# Designing a minibinder against a bacterial cyclic nucleotide-binding domain-containing protein

The target was a bacterial cyclic nucleotide-binding domain-containing protein.

Target sequence: MSTNENQLPAQGFLASLADHEREALHRLGEELSFGEAEPVIQEGTSQDHLYVLLKGRCKVLQKHVAPAVTAWLEEGDSFGEVNLFDLEQQGASASVQGAENIVVWRIDRNSLNTFIASHPDASLRLVVGLATLLSKRLRSVNEHVKKMSVWTRS

Starting binder: MPVIDLNDRRAARTVLYLLRRAAEAAETSNSSSFRLPMREERDEDDDTETKRLRWLDRNGRPRARFILVL

The two are predicted to dock like this:
């Protein structure tokens, strides 16, 4: 039974968390709904939340890239995490918006730190899961960039 | 043991920050009865552009390795 109520999915980076750990994490964040084409994250703007897509599909868009849609997000996917702790950043590197009506869950930097302080064992498992997903995502991005130029950044 | 390679500065910095926060939280809770399924242990020969970290379980066995390009 797939449930959308009051619980984070046991998928992606959350797969290694127990039910009570996901419940604790869920309570530290909030669920939000967005309409089709309503931006969740806008490229170039400040943002300080980690998001999980709970319902619907999202598209990822970058200005000055053709085609502008560079990725799709499905239920259980996370986004926004790479900007969360990088203070050198001038803003979000891409826009994220719904391809349909969507529900997301989000948690800000301070609330995530609260979870880590109170659940260190779960947080270690969460971070390994998140790092694994980011590594897989980077391989996909690197293949896209190789079609255009060498993947090199300062 | 999985090897997790993050060849992007923003992703690597995010993961490094989170690993250190979790390790610090585990250490401040570290009594003899504390159960930590994984524990960070750094390789000694990190350079300025790459950090190599080993994540060990409570028995000292490697459970994950990170290669973080910063």
């Amino acid at each position: 039974m797939s449930t959308n109520e009051n619980q984070l999915p046991a998928q992606g980076f959350l797969a290694s968390l127990a039910d009570h750990e996901r419940e604790a994490l869920h309570r530290l964040g909030e669920e939000l709904s967005f309409g089709e084409a309503e931006p969740v994250i806008q490229e170039g703007t400040s943002q300080d939340h980690l998001y999980v897509l709970l319902k619907g599909r999202c598209k990822v868009l970058q200005k000055h890239v053709a085609p502008a849609v560079t990725a799709w997000l499905e239920e259980g996917d996370s986004f926004g995490e790479v900007n969360l702790f990088d203070l050198e950043q001038q803003g979000a590197s891409a826009s994220v918006q719904g391809a349909e009506n969507i529900v997301v869950w989000r948690i800000d930097r301070n609330s995530l730190n609260t979870f880590i302080a109170s659940h260190p064992d779960a947080s270690l498992r969460l971070v390994v899961g998140l790092a694994t997903l980011l590594s897989k995502r980077l391989r996909s991005v690197n293949e896209h960039v190789k079609k255009m130029s060498v993947w090199t950044r300062s | 043991m999985p090897v997790i390679d993050l060849n992007d500065r923003r992703a690597a910095r995010t993961v490094l920050y989170l690993l250190r926060r979790a390790a610090e939280a585990a250490e401040t809770s570290n009594s003899s009865s504390f159960r930590l399924p994984m524990r960070e242990e750094r390789d000694e020969d990190d350079d300025t552009e790459t950090k190599r970290l080993r994540w060990l379980d409570r028995n000292g066995r490697p459970r994950a390795r990170f290669i973080l390009v910063l």

All structures and binding effects here were computed, and none has been tested by experiment.

## 1. R10Q, R13Y, A25I and P37Y

The first mutant combined binder changes R10Q, R13Y, A25I and P37Y, and scored far below the starting design, which remained the template. Originally, R10 hydrogen-bonded to target Q89, R13 formed a salt bridge with target E88, and A25 lay against target I116 and P120. P37 had no stable contact. The mutant could not be placed reliably, so the cause stayed unresolved.

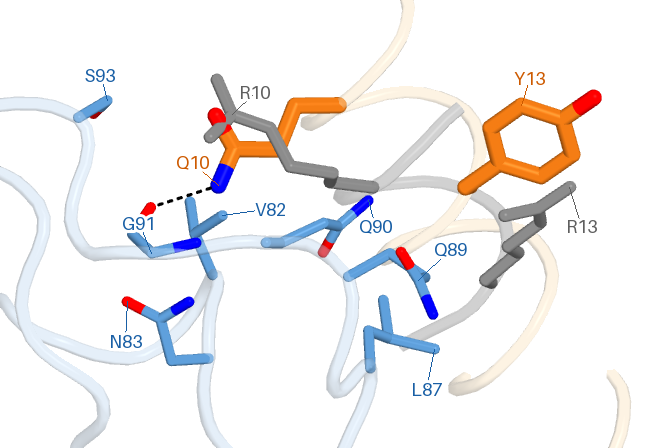
R10Q and R13Y near target V82, N83, Q89 and Q90, with old side chains gray, new ones orange and target residues blue. Only one of the repeated predictions is pictured each time, with dashes for its possible hydrogen bonds; only those that persist from model to model count as bonds in the text.

## 2. P37A

With P37A alone, the predicted effect was positive, and this mutant became the template. Neither residue at this second-strand position touched the target consistently, and binder A25 lost its contact with target I116, so the contacts did not explain the gain. Replacing proline may have suited the strand's backbone.

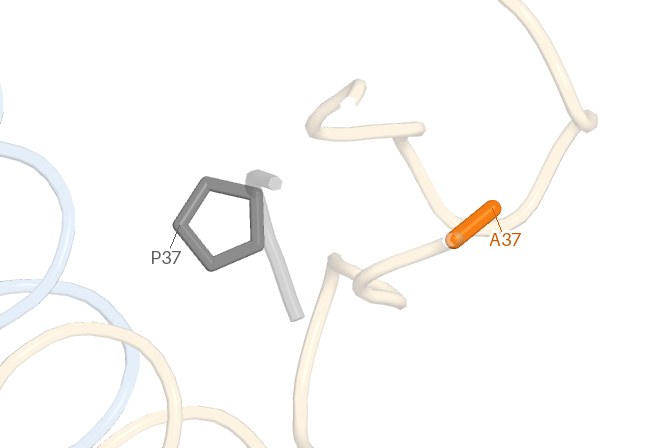
P37A, with the old binder superposed on the new pose and no target residue close enough to draw.

## 3. L6D and S33K

L6D with S33K made the modelled interaction much weaker. Binder L6 had packed against target L134 and S135, whereas aspartate found no lasting partner. K33 kept the backbone hydrogen bond to target D121 but lost serine's additional one. The binder shifted, giving up the I4 contact with target A131 and the D5 backbone bond to target S135. Charge beside a leucine plausibly hurt, though neither change was isolated.

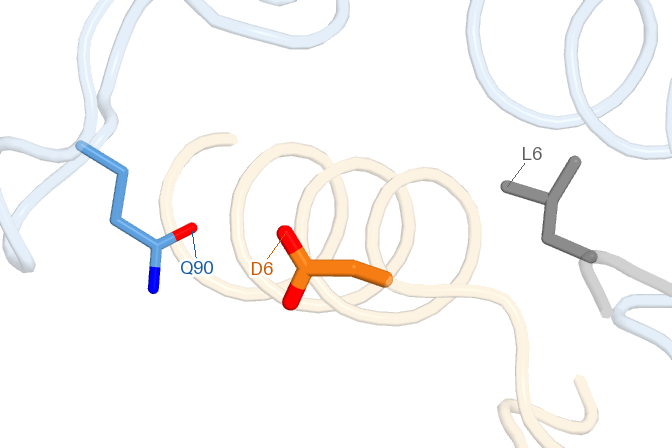
L6D near target Q90, with the old binder superposed on the new pose.

## 4. A11E

A11E scored about level with the template and was not kept. In the binder's first helix, alanine had only grazed target V82 and L134, and glutamate's longer side chain packed against both. Burying part of a charged residue may have offset the extra contact.

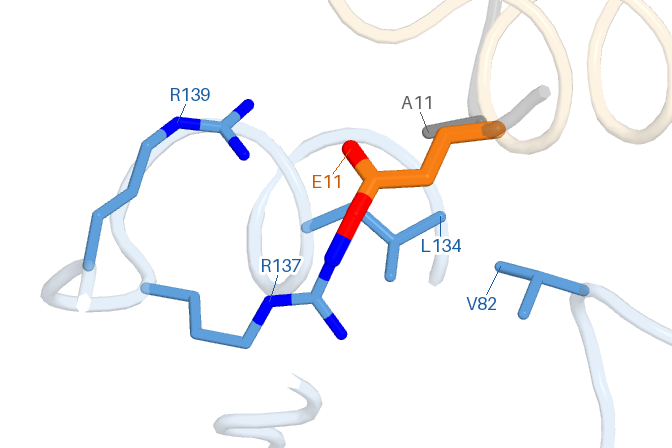
A11E beside target V82, L134, R137 and R139.

## 5. N7V and A25L

The predicted effect of N7V with A25L was strongly negative. Binder loop residue N7 had only brushed target L138, while A25 sat against target A117 and P120. No dependable pose emerged. Leucine might have crowded a space suited to alanine, but N7V could also have been responsible.

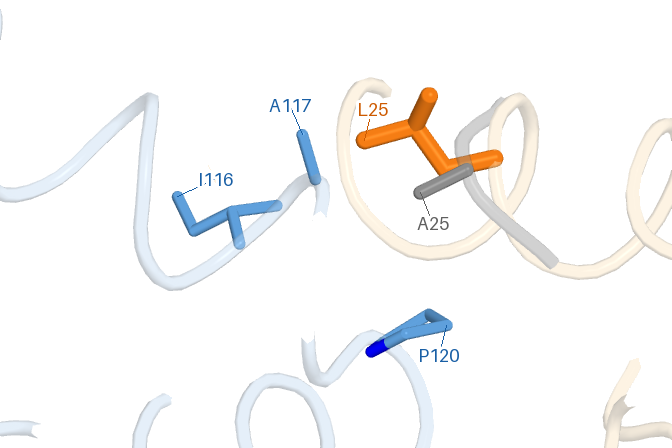
A25L beside target I116, A117 and P120.

## 6. I4M and S32Y

Pairing I4M with S32Y gave a mutant that scored far below the template. On the binder's first strand, methionine retained isoleucine's contact with target A131 and traded V128 for T132 and S135. In the loop, tyrosine lost serine's hydrogen bond to target D121 and gained nothing steady. Either the lost bond or the swap of a strand-favoring residue for a flexible one could have mattered.

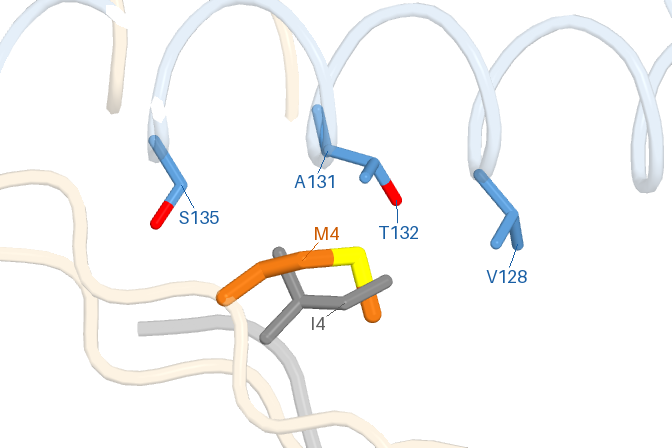
I4M against target V128, A131, T132 and S135.

## 7. Y17W

Y17W left the modelled interaction essentially unchanged, and the template stood. Binder Y17 had packed against target F85 and hydrogen-bonded to target N113, while tryptophan packed against both. A broader ring apparently compensated for the missing bond.

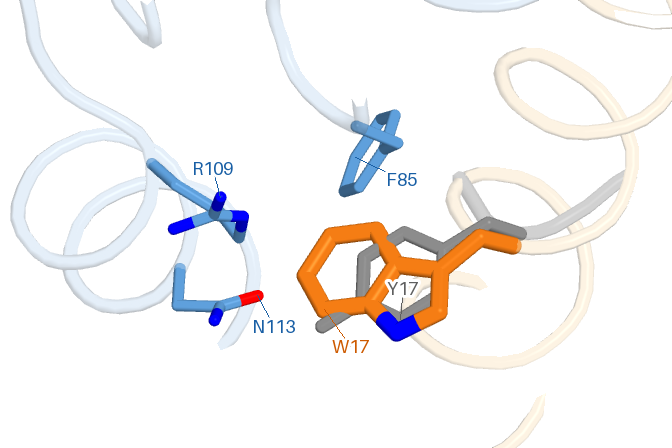
Y17W beside target F85, R109 and N113.

## 8. T14L

The predicted effect of T14L was neutral, and it was set aside. Binder T14 had touched target F85 and hydrogen-bonded to the backbone of target V82. Leucine, lacking a hydroxyl, instead packed against target E81, L84 and F85, and binder R9 gained a salt bridge to target E88. The exchange seemed roughly even.

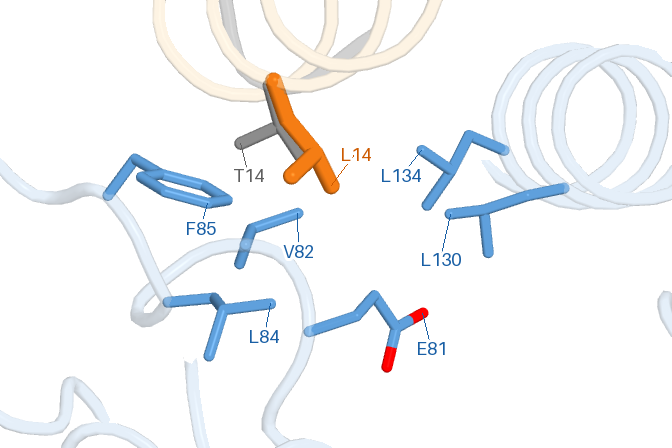
T14L among target E81, V82, L84 and F85.

## 9. A25W and S32R

The modelled interaction became far weaker with A25W and S32R. Tryptophan added target I116 to alanine's contacts with A117 and P120, while arginine lost the hydrogen bond to target D121 despite its complementary charge. Larger residues at either position had so far always accompanied poor results, suggesting limited room, but always alongside other changes.

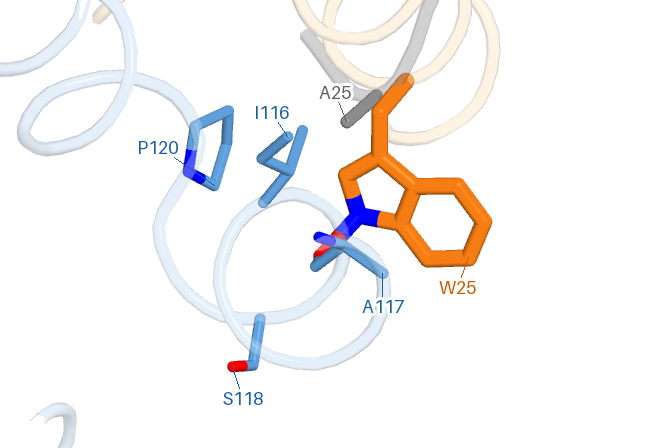
A25W against target I116, A117 and P120.

## 10. A64V

A64V made no appreciable difference to the prediction and was not adopted. On the binder's fourth strand, valine turned alanine's glancing contact with target V128 into real packing. Binder T14 meanwhile lost its bond to the target V82 backbone, perhaps cancelling any benefit.

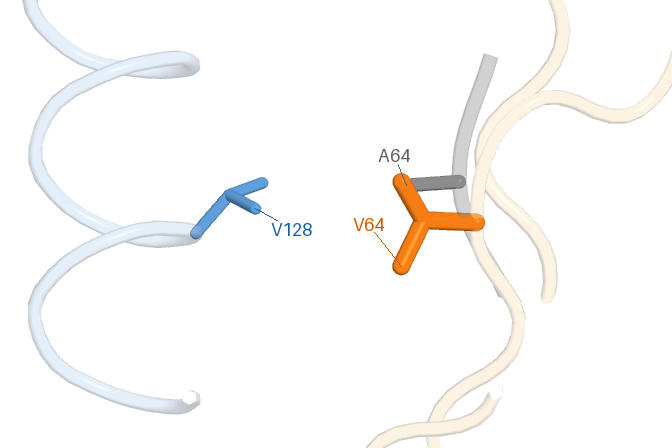
A64V next to target V128.

## 11. I4P and F34V

The mutant carrying I4P and F34V fell far below the template in score and had no credible pose. Binder I4 had rested on target V128 and A131, and F34 had covered target P120, D121 and L124. Proline could have disrupted the strand, and valine offered much less surface than the ring, so either was a plausible cause.

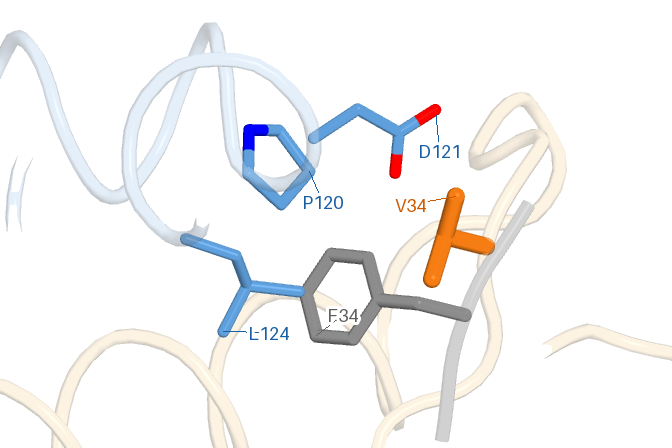
F34V beside target P120, D121 and L124.

## 12. D8I, R10D, L18I and A26M

Together, D8I, R10D, L18I and A26M had a large negative predicted effect. In the template, D8 touched target L138, R10 hydrogen-bonded to target N83, L18 packed against target F85 and V127, and A26 skimmed target P120. The mutant's placement was too uncertain to interpret. Reversing a charge and putting a beta-branched residue into the helix were both possible liabilities.

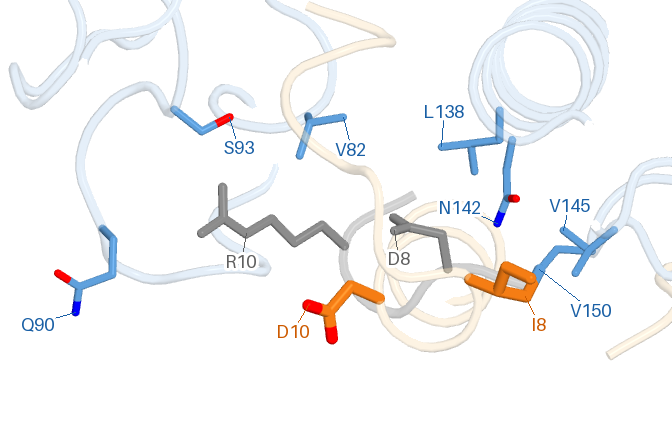
R10D and D8I near target V82, Q90, S93 and L138.

## 13. Y17N and R21I

Y17N with R21I weakened the modelled interaction. Binder N17 still touched target F85 and hydrogen-bonded to its backbone, but lost tyrosine's bond to target N113. I21 kept arginine's contact with target I116 and added F85. These new contacts may have been a poor substitute for an aromatic ring and a long side chain, though the two changes were not separated.

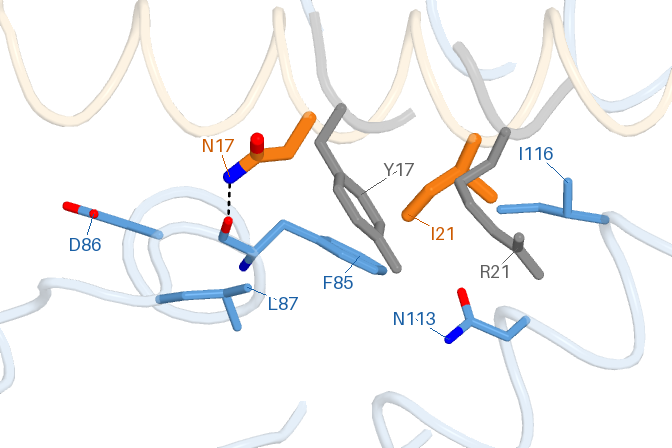
R21I and Y17N near target F85, N113 and I116.

## 14. L19D

On its own, L19D had a strongly negative predicted effect. Binder L19 had packed from the first helix against target V127, and with aspartate no convincing complex formed in the model. The likely problem was a charge in a hydrophobic environment, which could have disturbed the interface, the binder's fold or both.

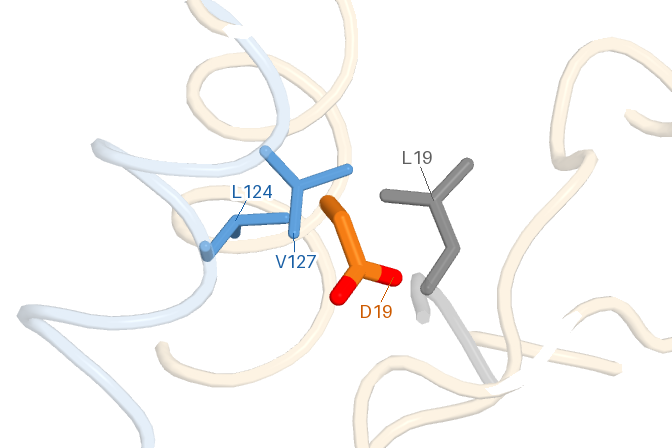
L19D near target L124 and V127, with the mutant superposed on the earlier design's pose.

## 15. Y17W and W55A

Y17W combined with W55A strengthened the modelled interaction, and both entered the template. Binder W17 stayed on target F85 without the N113 bond. On the third strand, A55 kept tryptophan's contact with target L124 but released V128, which binder P2 now touched. Binder T14 gained a bond to the target E81 backbone, although binder R63 came near the like-charged target R125.

Since Y17W alone had been neutral, the gain pointed to W55A, by itself or through the pairing. Removing bulk may have let the binder settle more comfortably.

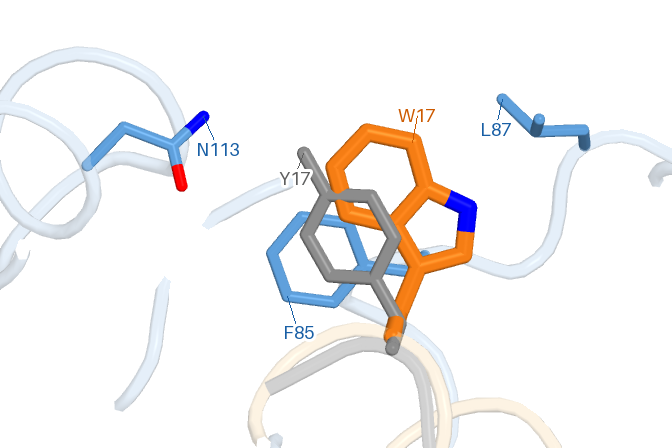
Y17W beside target F85, L87 and N113.

## 16. A11E and T14L

Combining A11E and T14L scored on a par with the new template, so neither was retained. Binder E11 packed against target L134, which alanine had only grazed. L14 packed against target E81 and F85 but gave up threonine's bonds to the E81 and V82 backbone. Binder D5 also lost its bond to target S135. Again, packing seemed merely to replace hydrogen bonding.

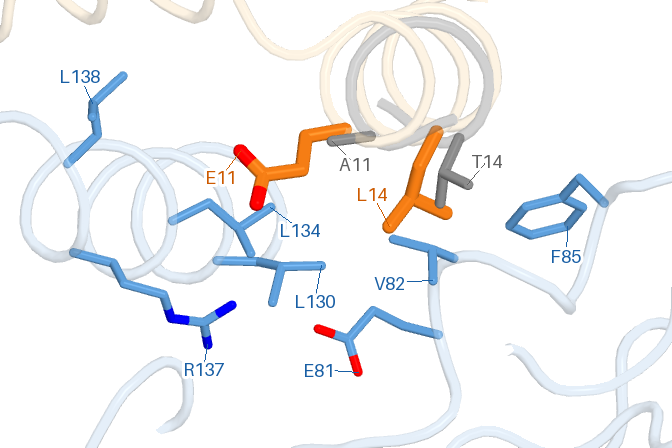
T14L and A11E near target E81, V82, F85 and L134.

## 17. A11E, R13E, A22V and R54E

The mutant with A11E, R13E, A22V and R54E scored above the template and replaced it. Binder V22 packed against target I116, S123 and L124, which alanine had hardly reached, and E11 met target L134. R13E removed the salt bridge to target E88, while position 54 made no regular contact before or after. Binder W17 gained target R109, but D5 and T14 each lost a hydrogen bond.

Filling the space at 22 was an attractive explanation, given that A11E had been neutral. However, the altered charge could also have contributed, and A22V was never tested alone.

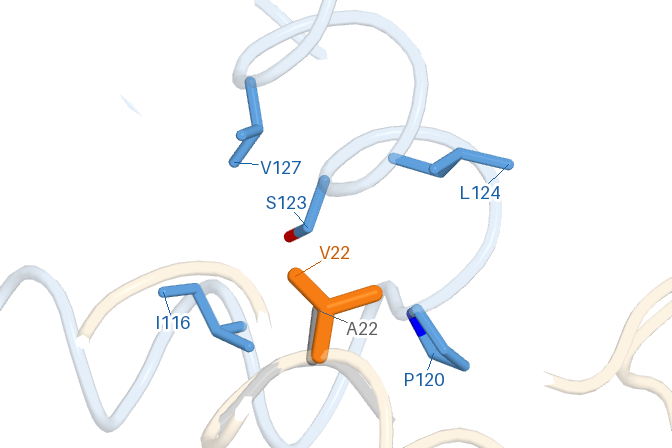
A22V among target I116, P120, S123, L124 and V127.

## 18. A55I

For A55I the predicted effect was negative, and alanine stayed. Isoleucine touched only target L124, as alanine had, and a new hydrogen bond from binder S32 to target D121 did not rescue it. Together with the W55A result, this suggested that a small side chain fitted best here.

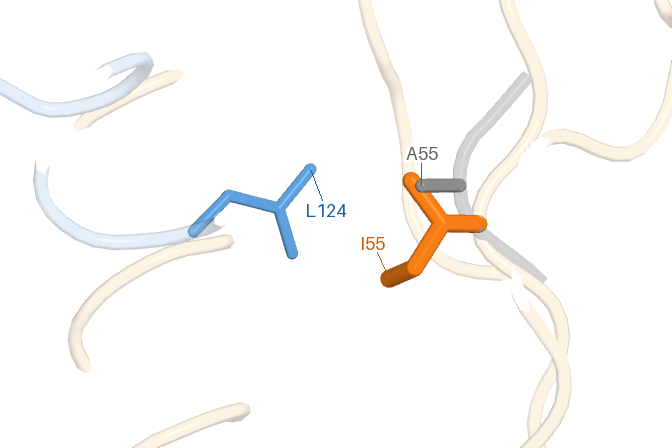
A55I next to target L124.

## 19. P2V and F66W

P2V with F66W scored below the template and was discarded. Valine lost proline's contact with target V128, and on the fourth strand, tryptophan kept V128 but exchanged phenylalanine's contact with target A131 for L124. Binder L6 also left target L134 and S135 for A131. The larger ring, the lost proline or both may have unsettled the packing along this target helix.

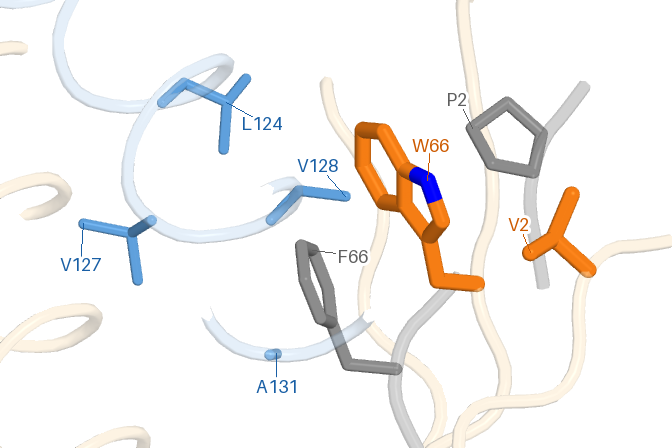
F66W and P2V near target L124, V127, V128 and A131.

## The final design

Mutant 17 was the best overall, carrying P37A, Y17W, W55A, A11E, R13E, A22V and R54E. It scored far above the start, with a confidently predicted interface.

Final binder: MPVIDLNDRREAETVLWLLRRVAEAAETSNSSSFRLAMREERDEDDDTETKRLEALDRNGRPRARFILVL

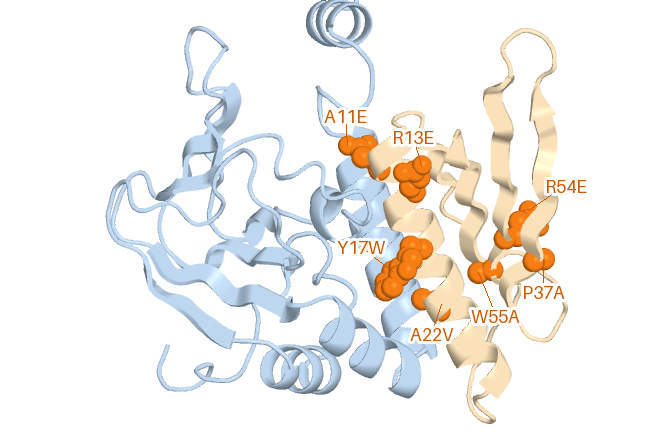
The whole final complex, with the target pale blue, the binder pale orange and side chains that differ from the start as orange spheres.

## What the target wants from a binder

The predictions favored hydrophobic coverage of the target's helical surface from I116 to S135, together with loop residue F85. Binder L18 and L19 met target V127, V22 filled in beside target I116, S123 and L124, and P2, I4, L6, V15 and F66 covered the stretch from target V128 to S135. Either tyrosine or tryptophan at binder 17 suited target F85, with the long R21 reaching target N113 and I116. At target D121, the favored arrangement was binder S33 for hydrogen bonding and F34 for packing.

Small residues were preferred at binder 55, facing target L124, and probably at 25 and 32, while alanine outscored proline at 37. Extra packing at 11, 14 or 64 brought no predicted gain by itself, and the salt bridge to target E88 was dispensable. The predictions argued most clearly against aspartate at 19 and bulk at 55. From combined changes only, they also cautioned against charge at 6, larger residues at 25, 32, 33 or 66, and losing the aromatic rings at 17 and 34.